User: The target is a plasmid stabilisation system protein from Pasteurellaceae: MPKSWELSLTARSNVIEILQSVEDYTGHWLSAVSLWEQLQNKLDLIAFMPTIGRRREDGTLETFCRNYRIVYEIHLEKVYIITIIHSRRLYPRPS

The starting design is a 75-residue minibinder: DELEERLEEAGKRPFRFLRRAYRIYKAIKKNRDKDDDDEDDEEEDREIEAIFEAMFDAGINILVALLRVRRAMAQ

Where do they meet?

Advisor: Two binder helices lie against a mostly helical site. It offers nonpolar side chains, including the target's L9, I16, L19, W29, V33 and W36, among charged ones such as R12, E17, E23, D24 and E37. All structures and binding effects discussed here are computed, not measured. Each candidate is compared with the baseline, the best design up to that point.

User: What do the binder mutations F15K and E49M do?

Advisor: Predicted binding is weaker. The binder's F15, in helix 1, nestles among the target's L19, Q20, E23, W29, A32 and V33, while E49, in helix 2, rests against the target's L9. The candidate cannot be placed reliably, so its contacts are unknown. A charged lysine plausibly suits that largely greasy hollow poorly, though E49M may contribute.

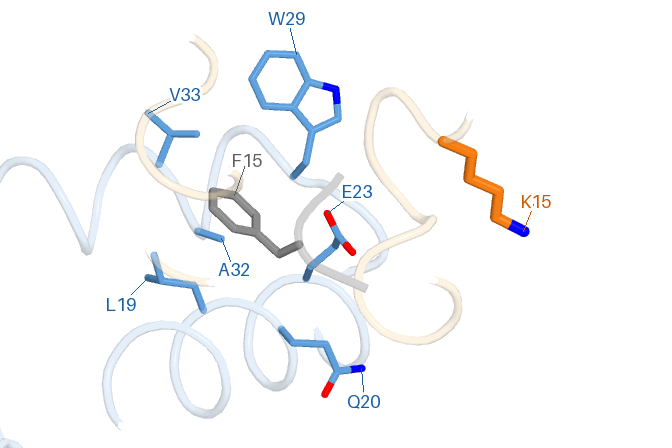
F15K is overlaid on the baseline pose near the target's L19, E23, W29 and V33, with the old side chain gray, the new one orange and target residues blue. The close-ups each come from a single predicted structure, whose polar contacts are dashed; some don't hold up in repeat predictions, and the text doesn't count them.

User: And R16N with V64T?

Advisor: That candidate ranks worse. The binder's R16 makes a backbone hydrogen bond to the target's E23, and V64 touches the target's V33. The new pose is uncertain, but removing a positive charge near acidic residues and putting a hydroxyl into a nonpolar contact could each be costly.

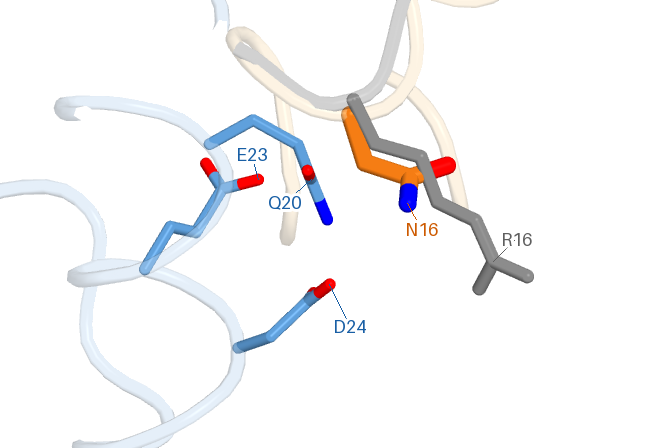
R16N is shown with the target's Q20, E23 and D24.

User: How about K12R and L18V?

Advisor: They give a poorer predicted binder, with no dependable pose. Both sit at the margin in helix 1, where K12 grazes the target's E23 and W29, and L18 grazes its I16. Such faint contacts don't explain the result.

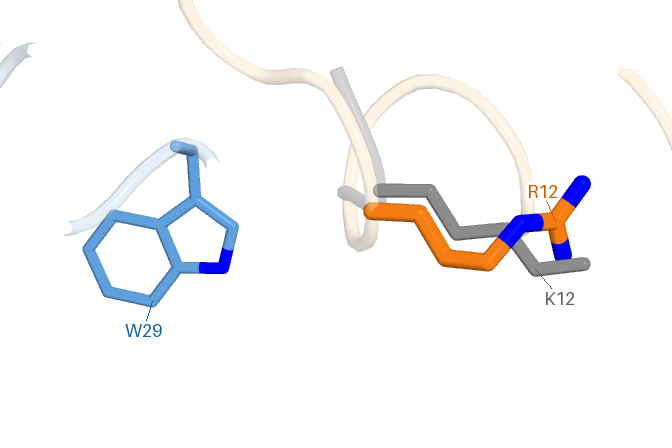
K12R is shown beside the target's W29.

User: What happens with R68Y and R71H?

Advisor: Predicted affinity decreases. Both arginines, near the end of helix 2, form salt bridges with the target's E37. The candidate's placement is unclear, but tyrosine and mostly neutral histidine would not replace that charge pairing, which is a likely cause.

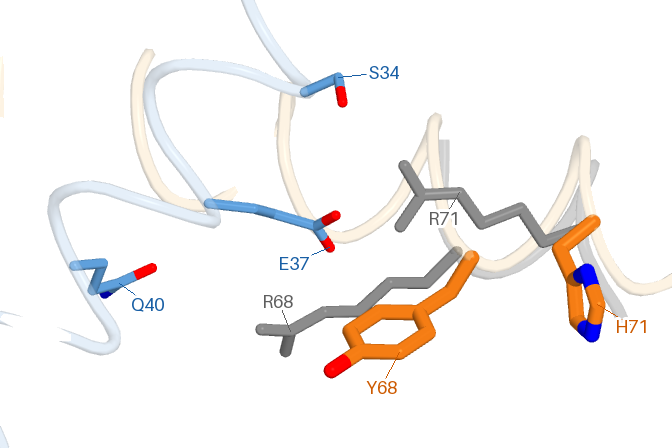
R68Y and R71H are overlaid on the baseline pose near the target's S34, E37 and Q40.

User: What about D35K and E53I?

Advisor: The modelled interaction gets stronger, and this candidate becomes the baseline. The binder's E53 lies against the target's R12 and forms a salt bridge with it. I53 gives up the bridge but touches both R12 and L9, suggesting that covering leucine and the arginine's hydrocarbon stem is worthwhile. Position 35 makes no lasting target contact either way, although its charge reversal could still matter.

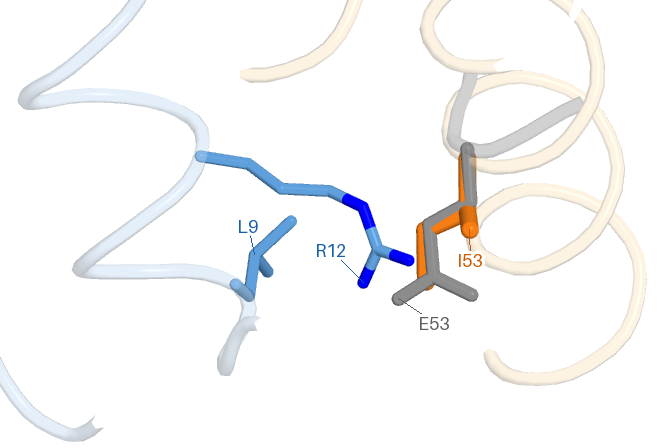
E53I is shown with the target's L9 and R12.

User: How do K12H and L63Y fare?

Advisor: The pair ranks worse and leaves the pose unresolved. The binder's K12 only brushes the target, while L63 leans on the target's W29. A bulkier, more polar tyrosine may fit badly there, but the two effects can't be separated.

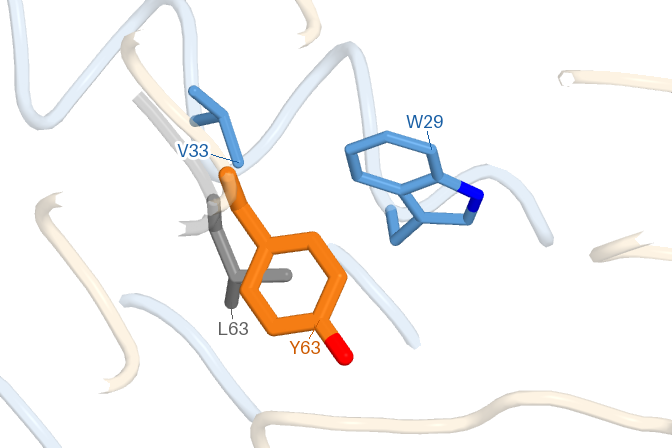
L63Y is shown with the target's W29 and V33.

User: And R70F alone?

Advisor: Predicted binding is weaker. The binder's R70 rests on the target's L30, which might seem a natural partner for phenylalanine. Yet the candidate has no trustworthy pose, and the old contact doesn't reveal why.

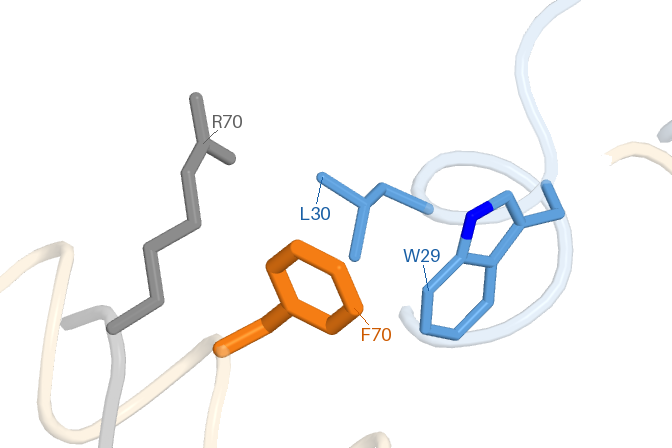
R70F is shown with the target's W29 and L30.

User: What do E49A and F56H do?

Advisor: Predicted affinity decreases sharply. The binder's F56, in the middle of helix 2, covers the target's R12, V15 and I16, and E49 meets its L9. No reliable pose emerges. Histidine is probably too small and polar for that patch, and alanine may also lose the reach to L9.

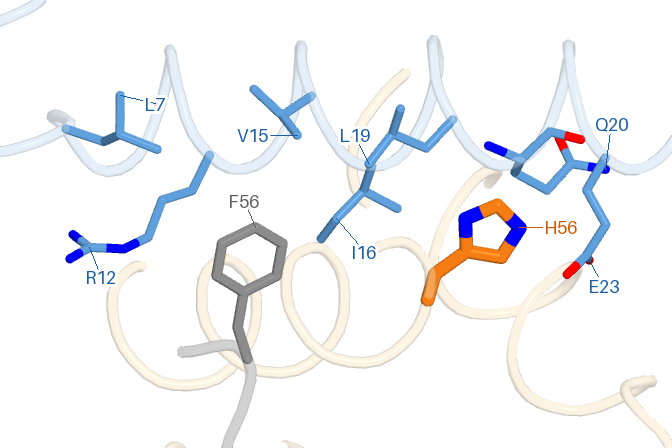
F56H is overlaid on the baseline pose among target residues including L7, R12, V15 and I16.

User: What about E8S with F15L?

Advisor: This is a better predicted binder, so both mutations carry forward. The binder's E8 has no consistent partner, whereas S8 makes a backbone hydrogen bond to the target's W29, as does the neighboring binder residue L7. L15 touches less than F15 but keeps the target's L19 and E23.

Elsewhere, the binder's L18 settles against the target's I16, its R13 lets go of E23 and D24, and its P14 leaves W29. The start of helix 1 seems to reseat, perhaps helped by a smaller residue at 15 that is still nonpolar.

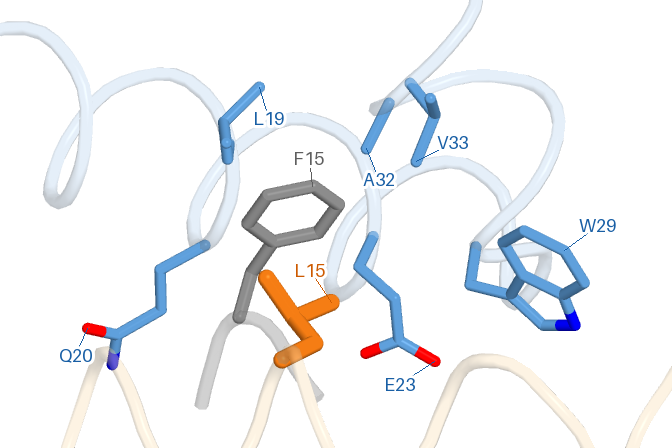
F15L is shown with the target's L19, Q20, E23, W29, A32 and V33.

User: And I60W, V64I and R71H together?

Advisor: The modelled interaction gets much weaker. The binder's I60 sits against the target's W36, V64 skims V33 and W36, and R71 pairs with E37. The new arrangement is uncertain. Tryptophan may crowd W36, and histidine probably forfeits the salt bridge, but no mutation can be singled out.

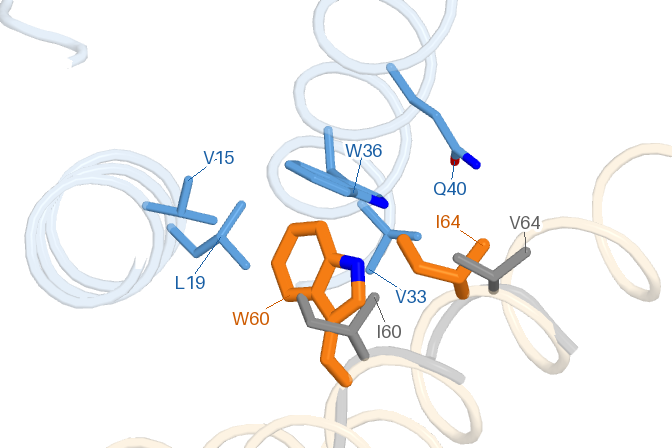
I60W and V64I are overlaid on the baseline pose near the target's L19, V33, W36 and Q40.

User: What does Y22L do?

Advisor: Predicted affinity increases, making this the new baseline. In helix 1, Y22 contacts the target's S13, I16 and E17 and hydrogen bonds to E17. Leucine keeps those neighbors without the hydrogen bond. The binder's K26 now forms a salt bridge with E17, while its L63 slips off the target's W29. The shorter side chain may give lysine room to reach the glutamate.

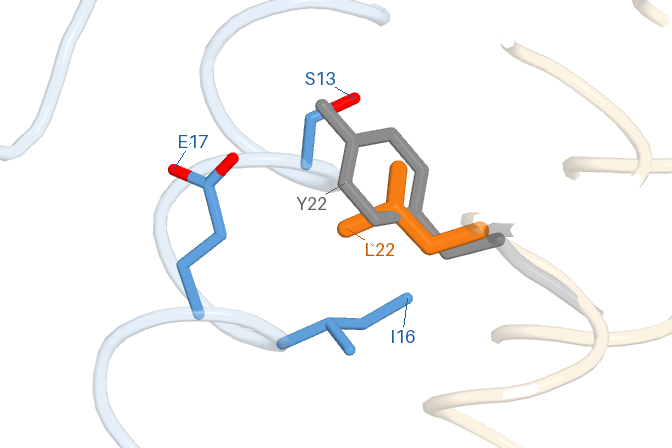
Y22L is shown with the target's S13, I16 and E17.

User: How about E49D, I60T and V64I?

Advisor: The candidate ranks better, and all three join the baseline. D49 still touches the target's L9, and T60 still touches W36. Where V64 makes only glancing contact, I64 presses against the target's W36 and E37. The binder's F56 also reaches W36, and its R19 gains a salt bridge with the target's D24.

A smaller residue at 60 beside a larger one at 64 may fit around W36 more snugly. V64I also appears in the much poorer I60W candidate, so its company evidently matters.

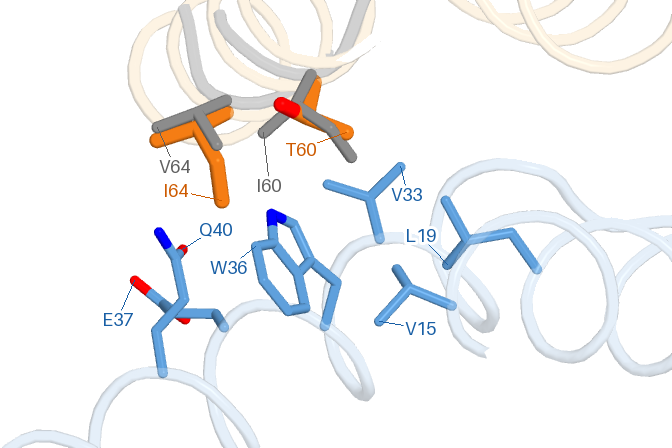
V64I and I60T are shown among target residues including V33, W36, E37 and Q40.

User: What happens with E9K, L63I and I64V?

Advisor: Predicted binding is weaker. The binder's position 9 still just brushes the target's W29, and position 63 still meets V33. V64, however, loses the close contact with W36 and E37 and only skims W36 and Q40. The salt bridge from the binder's R19 to D24 also disappears. This fits a preference for isoleucine at 64, without isolating it.

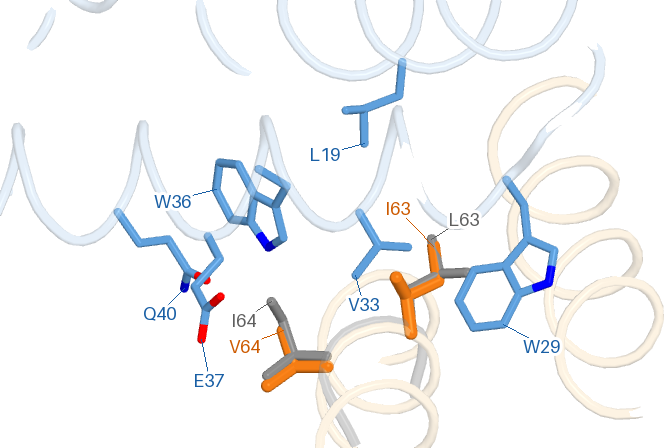
I64V and L63I are shown among target residues including W29, V33, W36 and E37.

User: And I53T with T60F?

Advisor: They make a poorer predicted binder. T53 keeps the target's R12 but loses L9. F60 reaches beyond W36 to the target's V15, I16 and L19, yet the binder's F56 loses W36, its I64 loses E37 and its F52 loses R12. The ring may gain its contacts by displacing its neighbors, though the loss at L9 could matter too.

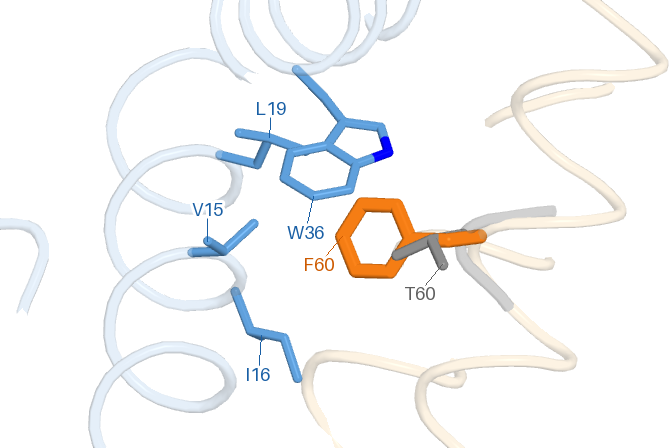
T60F is shown with the target's V15, I16, L19 and W36.

User: What about K12R with R70Y?

Advisor: Predicted affinity is essentially unchanged, and the baseline stays. The binder's new R12 remains peripheral, grazing the target's G27 as well as E23 and W29. Y70 rests on the target's L30 as arginine does. A ring at 70 is thus tolerated here, unlike R70F earlier, though both the baseline and the accompanying mutation differ.

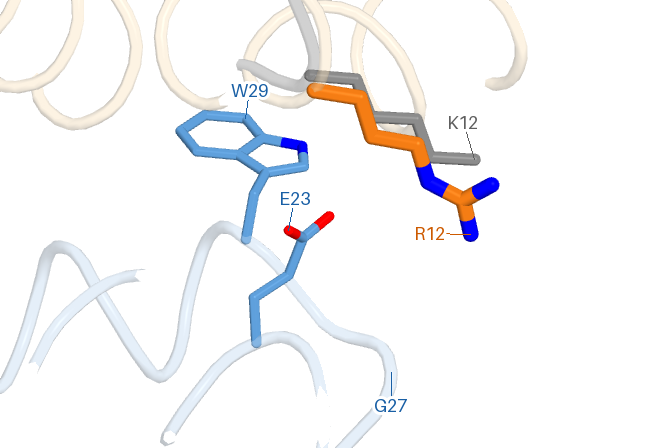
K12R is shown with the target's E23, G27 and W29.

User: What do G11L and I53Q do?

Advisor: The candidate ranks far worse. L11 makes firm contact with the target's W29, which glycine scarcely reaches. The binder's S8 now lies against W29 but loses its backbone hydrogen bond, and L15 loses the target's E23. Q53 still meets the target's L9 and R12, while the binder's F52 loses R12.

New contacts, a salt bridge from the binder's D57 to R12 and a touch from I64 to Q40, evidently don't compensate. Leucine may wedge helix 1 out of position, and polar glutamine may cover L9 less favorably.

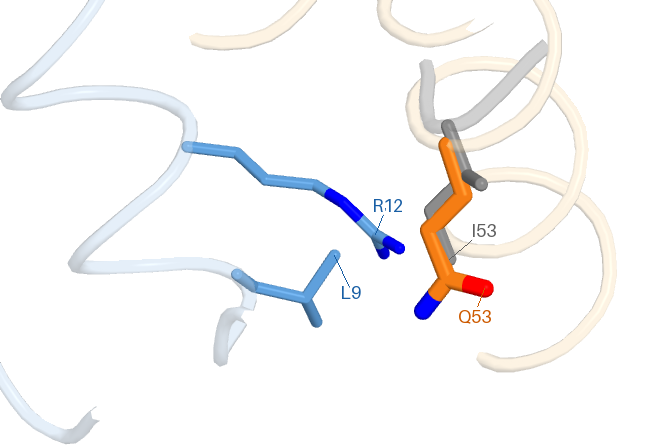
I53Q is shown with the target's L9 and R12.

User: Which design is best overall?

Advisor: The one carrying E8S, F15L, Y22L, D35K, E49D, E53I, I60T and V64I. It ranks far better than the starting design, and its interface is predicted with confidence.

Its sequence is: DELEERLSEAGKRPLRFLRRALRIYKAIKKNRDKKDDDEDDEEEDREIDAIFIAMFDAGTNILIALLRVRRAMAQ

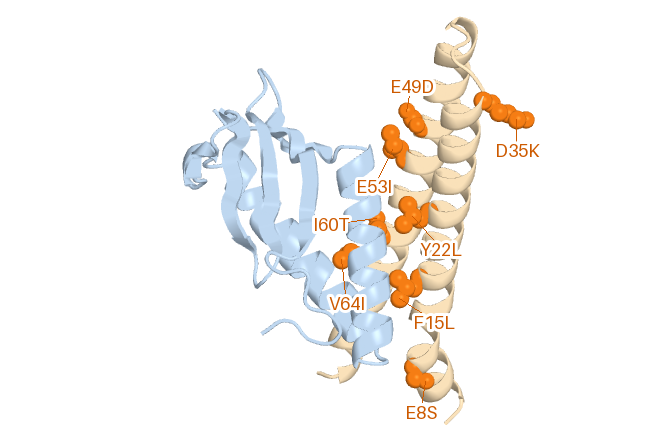
The whole final complex is shown with the target pale blue, the binder pale orange and the side chains that differ from the start as orange spheres.

User: So what does this target want from a binder?

Advisor: The predictions favor a nonpolar core with well-matched side chain sizes. On binder helix 2, that means F52, I53 and F56 over the target's L9, R12, V15 and I16, then a small T60 and a fuller I64 against W36, with L63, L66 and L67 covering V33 and W29. On helix 1, they favor leucines at 15, 18 and 22 along the target's I16 and L19, and S8 hydrogen bonded to W29 through the backbone.

Around that core, positive binder residues meet the target's acids: R19 with E23 and D24, K26 with E17, and R71 with E37.

The predictions discourage lysine at 15, histidine at 56 or 71, polar residues at 53, large rings at 60 and bulk at 11. Most of these come from combined mutations, so they are leads rather than firm rules. Extra contacts deserve particular caution when they come at the expense of a neighbor's.